# A minibinder against a bacterial HicB family antitoxin

The binder covered one face of a HicB family antitoxin, a member of a bacterial type II toxin-antitoxin system. This surface comprised exposed β-strands, a proline-containing loop between them, a helical patch on one side and a charged loop at the rim.

Target sequence: MRYPIAIEPGTDGSAYGVIVPDLPGCFSAGNTLDEAVANAEEAILLFLEDAIEEGTMPPAASTLEALRSRADFSGWTWALANVDLAKLSTKAVRVNITVPDRLLTAIDSYAERHGETRSGFLTRAAMEAMRAA

Starting binder, 85 residues: MKYSDLEQGIALVGDEIFLEIAREKGKKKYYVFKYDKKTKKAKQIKPKGDDPSYKNYDDMLELVEDEDVKKAIKENEEKIKKALQ

Predicted structure:
């Protein structure tokens, strides 16, 4: 899952502040741009964990094109923060489910091709389906 | 508050703090978030009372108790008012 992040315009080598426009109140910072991006990915994961624990479904990510067109971000640096939903570990519960055998094979094949675990795929798919409702 | 109802209106950047003002889409309801770059802590800056939102710029300036946030709001009056339109 990818969220656009906005990195403040800054040039003096001081800490770079980061916001996530789709997740108001989600911040990070870094002493380098690479560090700011890495810290943003962790901050987003923690933000999503807190939101889910509170029973709130976080919004879907906007497209970068939609966000970059806003005049209030003129001069900001844009990146995409990649968040692995399989790392939502604070409330992971082992469950047993029954899935048709051919569907499960298809799920596992899809997940492998896309660099996901079975659990990561199912978590992402469930969140996507609940947002659409 | 639902996250899907919020959009970012403006971000204000200082040397030690970072503020974000978010608003409810199509409404005059505003939320203030502070990030302290030194402590690496983020929090919502809520007004006095039970309502977590502000109605306008004057409301923000009157009801914010955090002195660093109040200073930043005061110093950026025109930027904030433009963004809150």
């Amino acid at each position: 899952m990818r969220y656009p992040i906005a990195i403040e315009p800054g040039t003096d080598g001081s800490a770079y502040g980061v916001i996530v426009p789709d997740l108001p109140g989600c911040f990070s910072a870094g002493n380098t741009l690479d560090e700011a991006v890495a810290n943003a990915e962790e901050a987003i994961l923690l933000f999503l964990e807190d939101a889910i624990e509170e029973g709130t479904m976080p919004p879907a990510a906007s497209t970068l094109e939609a966000l970059r067109s806003r005049a209030d971000f003129s001069g900001w640096t844009w990146a995409l923060a990649n968040v692995d939903l399989a790392k939502l570990s604070t409330k992971a519960v082992r469950v047993n489910i029954t899935v048709p055998d051919r569907l499960l094979t298809a799920i596992d094949s899809y997940a492998e091709r896309h660099g996901e675990t079975r659990s990561g795929f199912l978590t992402r798919a469930a969140m996507e389906a609940m947002r659409a409702a | 508050m639902k996250y899907s109802d919020l959009e970012q209106g403006i971000a204000l950047v200082g040397d030690e703090i970072f503020l974000e003002i978010a608003r409810e889409k199509g409404k005059k309801k505003y939320y203030v978030f502070k990030y302290d770059k030194k402590t690496k802590k983020a929090k919502q800056i809520k007004p006095k009372g039970d309502d977590p939102s502000y109605k306008n710029y004057d409301d923000m300036l009157e009801l914010v108790e955090d002195e660093d946030v109040k200073k930043a709001i005061k110093e950026n009056e025109e930027k904030i008012k433009k963004a809150l339109q």

All structures were modelled, and binding changes were judged by a computed score rather than by experiment.

In the starting model, the binder's N-terminal loop reached the helical patch at target Phe47. Its first three strands lay across target Gly17 to Ala29, with the first also meeting target Arg70 and Trp76. Each round made one or two swaps in the binder and compared the result with the reference, the best design up to that point.

## The margins and center of the interface

Round 1 changed tyrosine 3 to leucine and lysine 37 to leucine, and computed binding went down. In the reference, Tyr3 rested against target Phe47 and Thr56, while Lys37, in another loop, formed a salt bridge with target Glu8. Leucine cannot supply that charge, but the variant had no reliable placement, and neither swap was tested alone.

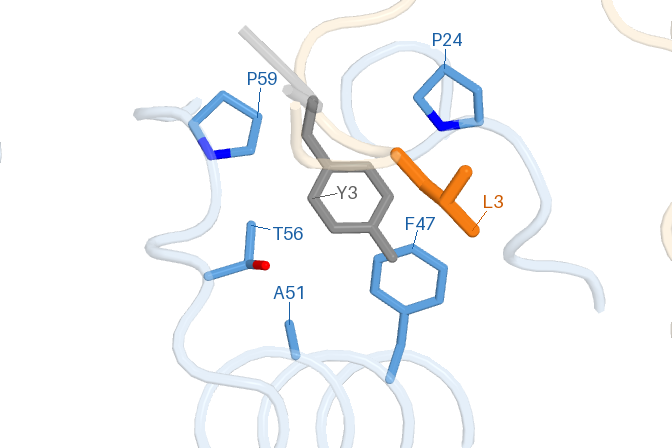
Tyrosine 3 to leucine, overlaid on the earlier pose near target Phe47, Thr56 and Pro59, with the old side chain gray, the new one orange and target residues blue. Throughout, dashed lines are the polar contacts of just the one model drawn; a bond that most other predictions lack is treated as absent in the text.

In round 2, glycine 9 to asparagine with alanine 42 to leucine was inferior by the score. Gly9, on the first strand, had only grazed target Arg70 and Asp72, as had Ala42, on the fourth, with target Gly25 and Phe27. Larger side chains may have crowded these margins, although no dependable pose was available to show it.

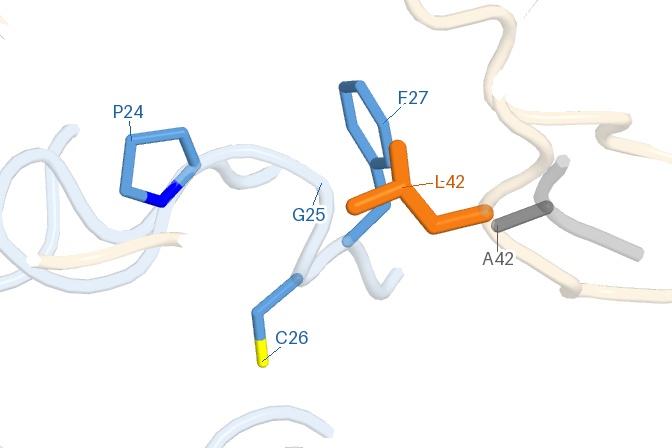
Alanine 42 to leucine, overlaid on the earlier pose beside target Gly25 and Phe27.

Round 3 combined phenylalanine 18 to leucine with glutamate 20 to leucine, for a predicted loss. Both lay on the second strand. Phe18 had covered target Gly17, Val18, Ile19, Phe27 and Trp76. Glu20 had leaned on target Pro24 and Phe27 and hydrogen-bonded to the Gly25 backbone, which a leucine side chain cannot do. The variant's position was uncertain, and the pairing left the cause open.

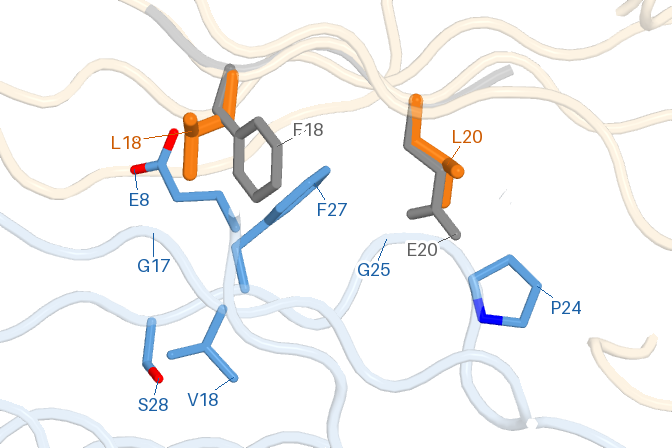
Phenylalanine 18 to leucine and glutamate 20 to leucine, overlaid on the earlier pose near target Val18, Gly25 and Phe27.

Serine 4 to glutamate, alone in round 4, was predicted to weaken binding. Ser4, in the N-terminal loop, had only brushed target Pro59, and the variant could not be placed with confidence. So faint a contact did not explain the result.

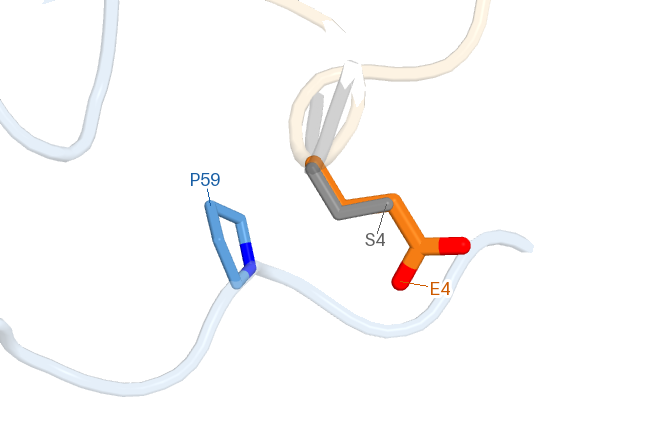
Serine 4 to glutamate beside target Pro59.

Round 5 paired valine 13 to aspartate with alanine 42 to leucine, and computed binding fell. Val13, on the first strand, had sat against target Glu8 and Trp76. Aspartate would put a negative charge beside an acid and an aromatic ring, a plausible penalty. However, the pose was unresolved, and Leu42 had already appeared in an inferior variant.

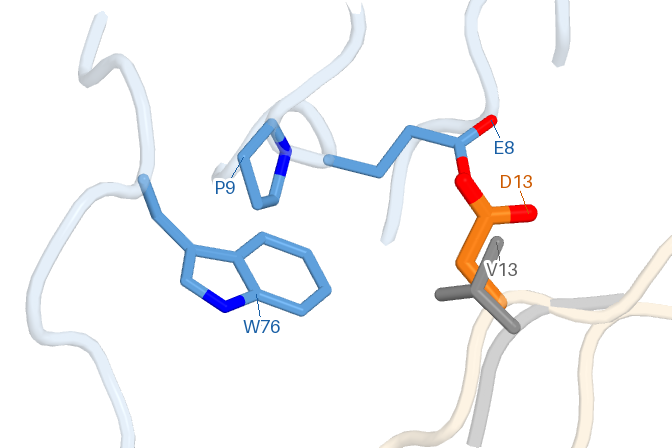
Valine 13 to aspartate, overlaid on the earlier pose near target Glu8 and Trp76.

## Around target Pro24 and Phe27

In round 6, phenylalanine 33 to threonine gave a predicted loss. From the third strand, the Phe33 ring had spanned target Pro24, Gly25 and Phe27. The variant lacked a credible pose, and a short, partly polar side chain probably could not cover this nonpolar surface.

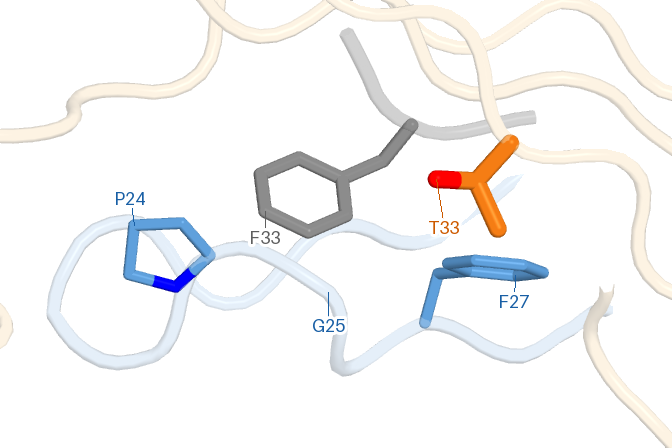
Phenylalanine 33 to threonine near target Pro24, Gly25 and Phe27.

Round 7 swapped glutamate 20 to isoleucine and alanine 22 to glutamine, and was inferior by the score. Isoleucine removed the group that bonded to the target Gly25 backbone, while glutamine added polar bulk where Ala22 had fitted against target Pro24. Either could have mattered, and the model settled on no clear arrangement.

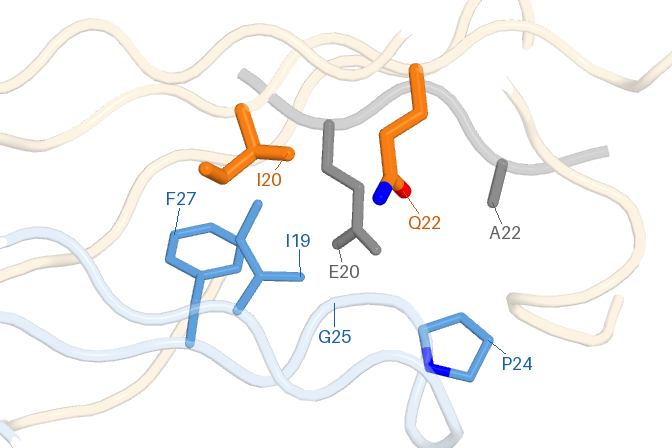
Glutamate 20 to isoleucine and alanine 22 to glutamine near target Pro24, Gly25 and Phe27.

With phenylalanine 33 to alanine in round 8, computed binding went down. Again there was no trustworthy pose. Alanine is nonpolar but tiny, so the two single swaps here suggested that covering target Pro24, Gly25 and Phe27 required a large side chain.

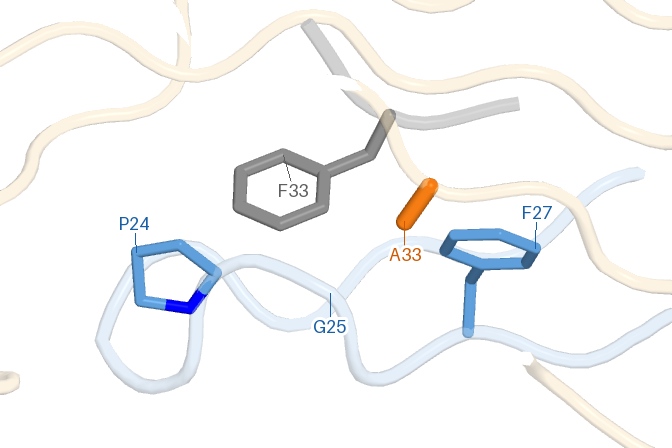
Phenylalanine 33 to alanine near target Pro24, Gly25 and Phe27.

Round 9, glutamine 8 to tryptophan with tyrosine 35 to arginine, was predicted to weaken binding. Gln8 had bonded to target Arg70 through its backbone, which tryptophan could in principle also do. Tyr35, on the third strand, had lain over target Phe27, Ser28 and Ala29, an uncharged patch perhaps better suited to a ring than to arginine. The variant was not reliably positioned, and the two effects could not be separated.

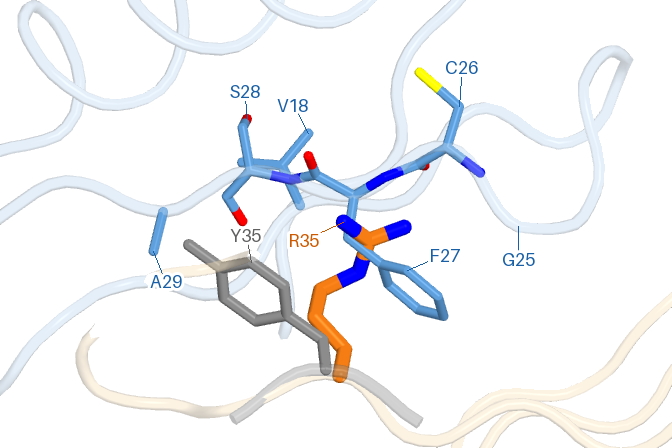
Tyrosine 35 to arginine, overlaid on the earlier pose near target Phe27, Ser28 and Ala29.

## The binder's N-terminal loop and first strand

Glycine 9 to lysine, in round 10, left computed binding essentially unchanged. Like glycine, lysine only skimmed target Arg70. Nearby, binder Gln8 gained a hydrogen bond to Arg70 and binder Ala11 met target Phe73, without evident benefit. The position evidently had room for a long side chain, but the starting design remained the reference.

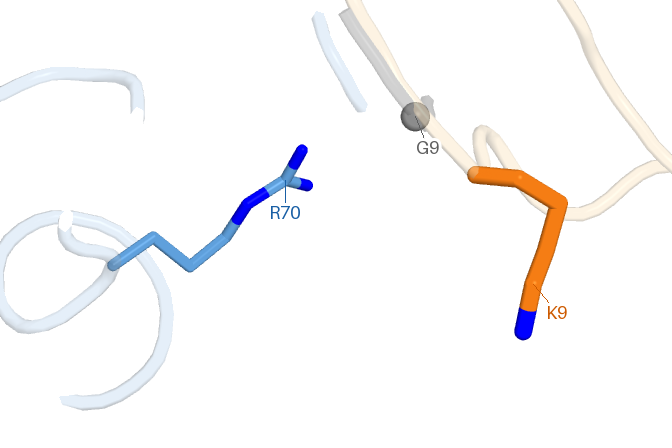
Glycine 9 to lysine beside target Arg70.

Round 11 changed tyrosine 3 to isoleucine and glutamine 8 to leucine, producing a large predicted gain. Ile3 kept the contact with target Phe47 and reached Ala51 and Pro59 in place of Thr56. Leu8 retained the backbone bond to target Arg70 and added packing against Pro21. Binder Ser4 also settled onto target Pro59, while binder Glu20 left Pro24. Both new side chains were aliphatic and met nonpolar partners, a likely reason for the gain, though their shares were unknown. This design became the reference.

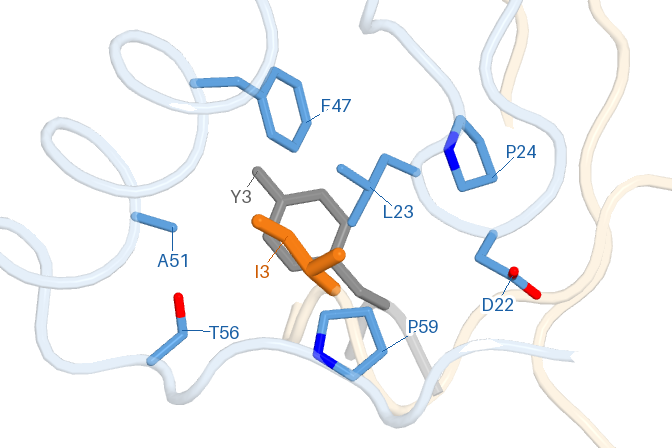
Tyrosine 3 to isoleucine among target Phe47, Ala51, Thr56 and Pro59.

In round 12, serine 4 to glutamate with glycine 9 to isoleucine was superior by the score, and both swaps were carried forward. Glu4 exchanged serine's contact with target Pro59 for a hydrogen bond to the Met57 backbone. Ile9 kept a backbone bond to target Arg70 that Gly9 made in the reference, and binder Ile3 gained target Leu23, Pro24 and Thr56. Since Glu4 alone had been a predicted loss in round 4, its effect may have depended on the surrounding swaps, or Ile9 may have supplied the gain.

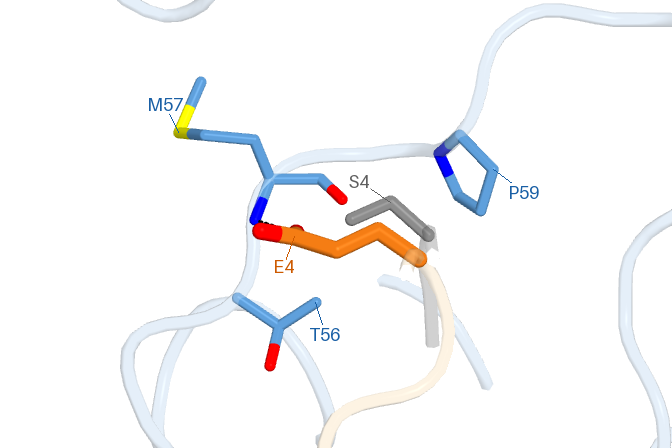
Serine 4 to glutamate near target Thr56, Met57 and Pro59.

Round 13 tested isoleucine 3 to leucine with leucine 8 to glutamine, and computed binding went down. Leu3 kept most of isoleucine's partners and added a backbone bond to target Thr56, but lost Pro24, which binder Glu20 touched instead. Gln8 still met target Pro21 and bonded to Arg70, though the backbone bond of Leu8 was gone. A poorer nonpolar fit at either site could account for the result.

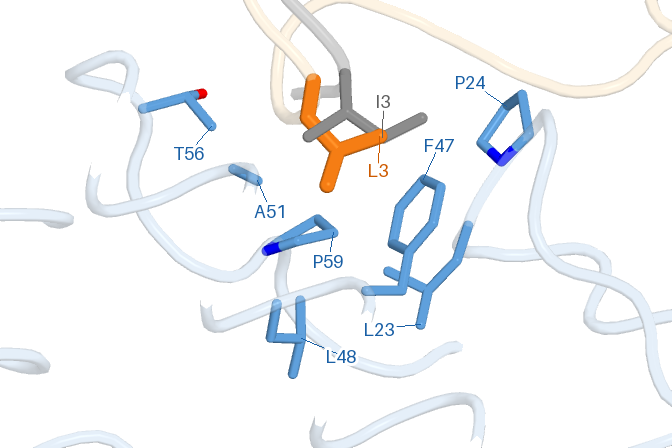
Isoleucine 3 to leucine among target Leu23, Pro24, Phe47 and Thr56.

Isoleucine 9 to valine and glutamate 20 to arginine, in round 14, brought a large predicted loss. No convincing pose remained. Ile9 had bonded through its backbone to target Arg70, and Glu20 had engaged target Gly25 and Phe27. Reversing the charge at position 20 was the more drastic chemical change, but it was not isolated.

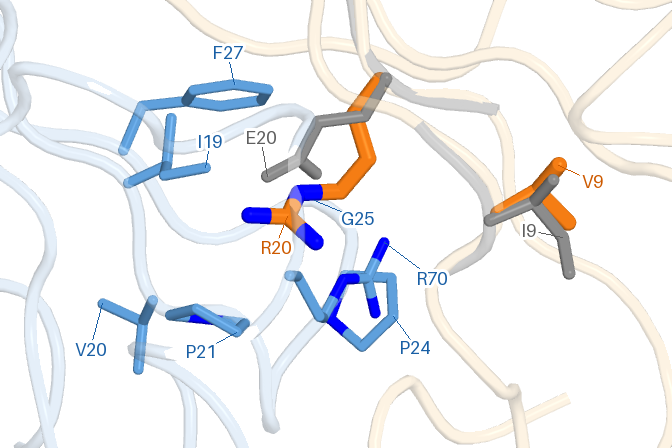
Glutamate 20 to arginine and isoleucine 9 to valine, overlaid on the earlier pose near target Gly25, Phe27 and Arg70.

Round 15 joined leucine 8 to glutamate with isoleucine 9 to valine and was far inferior by the score. The binder's new Glu8 stayed against target Pro21 and formed a salt bridge with Arg70, but also approached the like-charged Asp72. Val9 only grazed these two charged residues, and neither binder position kept its backbone bond to Arg70. Binder Glu20 regained target Pro24. The salt bridge apparently did not offset the lost bonds and possible repulsion.

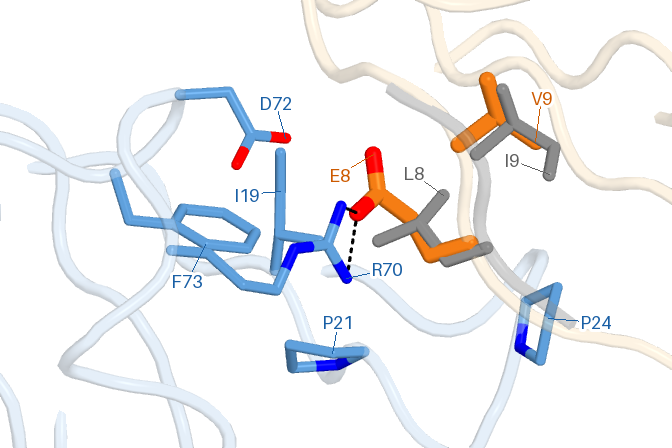
Leucine 8 to glutamate and isoleucine 9 to valine near target Pro21, Arg70 and Asp72.

## The central strands and their flanks

In round 16, phenylalanine 18 to isoleucine with glutamate 20 to phenylalanine was predicted to weaken binding greatly. The variant had no secure placement. Isoleucine put a β-branched side chain where Phe18 had spread from target Glu8 to Trp76, and Phe20 could not reproduce glutamate's bond to the target Gly25 backbone. Every variant lacking Glu20 had been inferior, although each carried a second swap.

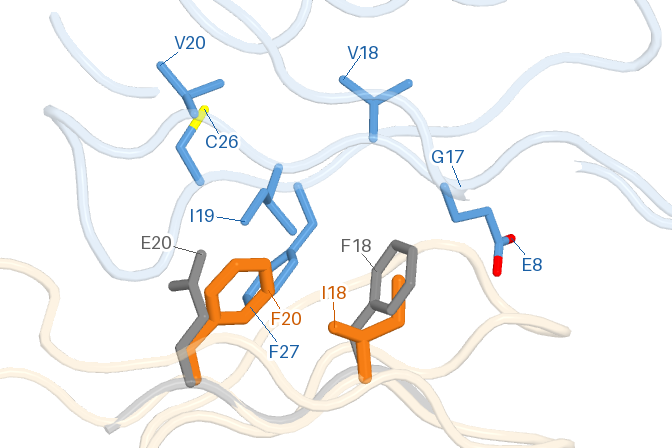
Glutamate 20 to phenylalanine and phenylalanine 18 to isoleucine, overlaid on the earlier pose near target Val18, Ile19 and Phe27.

Round 17 changed leucine 6 to glycine and phenylalanine 33 to methionine, and computed binding dropped sharply. Met33 preserved the contacts with target Pro24, Gly25 and Phe27. On the first strand, however, Gly6 scarcely reached Pro24, where leucine had packed, and binder Ile3 also lost that proline. Uncovering Pro24 was a plausible cause, though glycine's flexibility or the missing ring could have contributed.

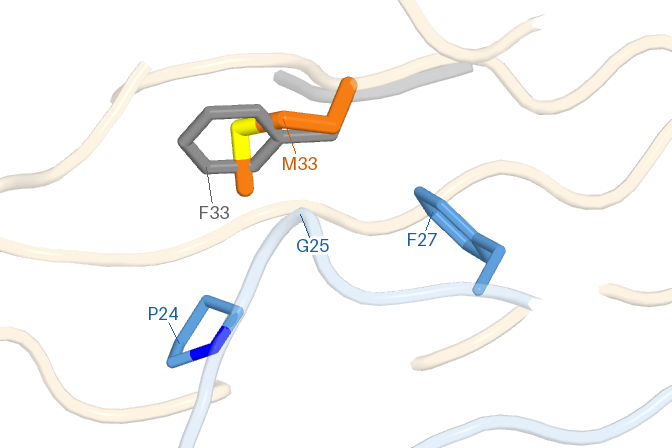
Phenylalanine 33 to methionine against target Pro24, Gly25 and Phe27.

Round 18 reverted glutamate 4 to serine and leucine 8 to glutamine, giving a predicted loss. Ser4 lacked the bond to the target Met57 backbone and made only glancing contacts. Gln8 met target Pro21 and bonded to Arg70, but the backbone bonds from binder positions 8 and 9 disappeared. Binder Glu20 again touched target Pro24. Together with round 13, this suggested that leucine suited position 8 better than glutamine.

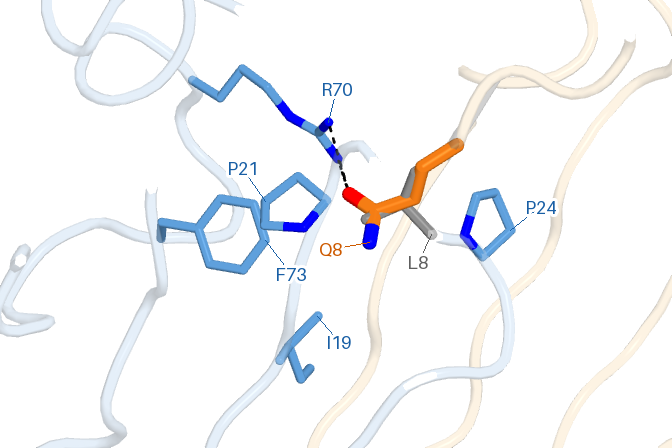
Leucine 8 to glutamine near target Pro21 and Arg70.

Phenylalanine 18 to leucine, alone in round 19, was predicted to strengthen binding greatly and was kept. Leu18 retained target Glu8, Gly17, Val18 and Phe27 but gave up Ile19 and Trp76. Binder Glu20 picked up Ile19, binder Ala11 reached Trp76, and binder Lys37 gained a hydrogen bond to the target Ala15 backbone. The smaller side chain may have let its neighbors seat more closely. The loss in round 3 therefore probably reflected Leu20 or the earlier background.

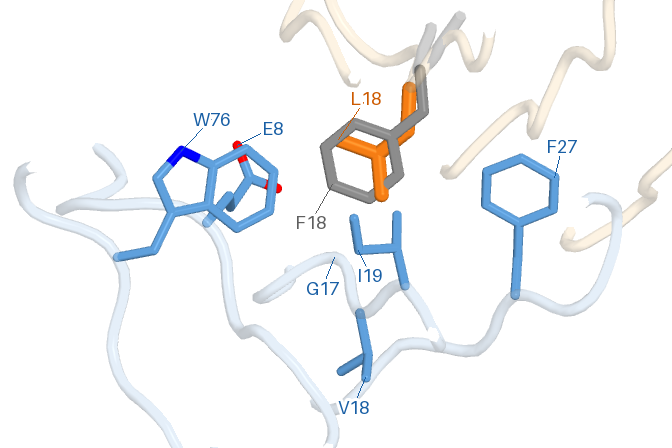
Phenylalanine 18 to leucine among target Gly17, Val18, Ile19, Phe27 and Trp76.

## What this target wants from a binder

The round 19 design was the best overall, far superior to the start by the score and with a confidently modelled interface. It carried Ile3, Glu4, Leu8, Ile9 and Leu18.

Final binder: MKIEDLELIIALVGDEILLEIAREKGKKKYYVFKYDKKTKKAKQIKPKGDDPSYKNYDDMLELVEDEDVKKAIKENEEKIKKALQ

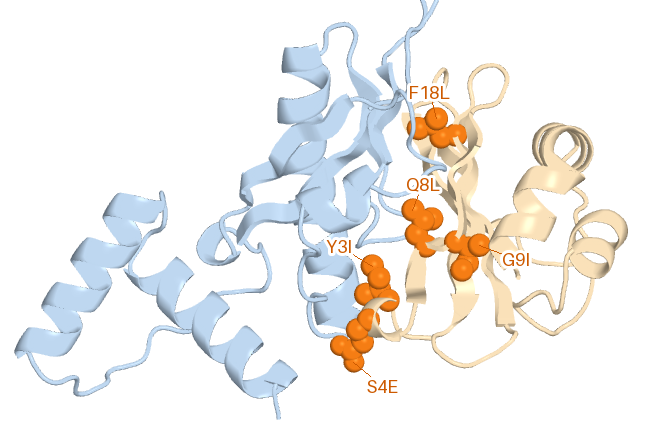
The final complex, with the target pale blue, the binder pale orange and side chains that differ from the start as orange spheres.

The predictions favored aliphatic side chains at three binder positions: isoleucine at 3 against target Leu23, Pro24, Phe47 and Pro59, leucine at 8 against Pro21, and leucine at 18 over Gly17, Val18 and Phe27. Only Leu18 was shown to help on its own. They also favored keeping target Pro24 and Phe27 covered by binder Leu6, Phe33 and Tyr35, with the clearest evidence for a large side chain at 33.

The favored polar contacts were backbone bonds from binder Leu8 and Ile9 to target Arg70, a bond from binder Glu20 to the target Gly25 backbone, and a salt bridge from binder Lys37 to target Glu8. Glu4 was less certain, since it ended against target Thr56 without its earlier hydrogen bond.

The predictions argued against small residues at 33. More tentatively, because the swaps came in pairs, they disfavored replacing Glu20, glycine at 6, valine at 9, added bulk at 22 or 42, and acidic side chains at 8 or 13, next to the target's own acids.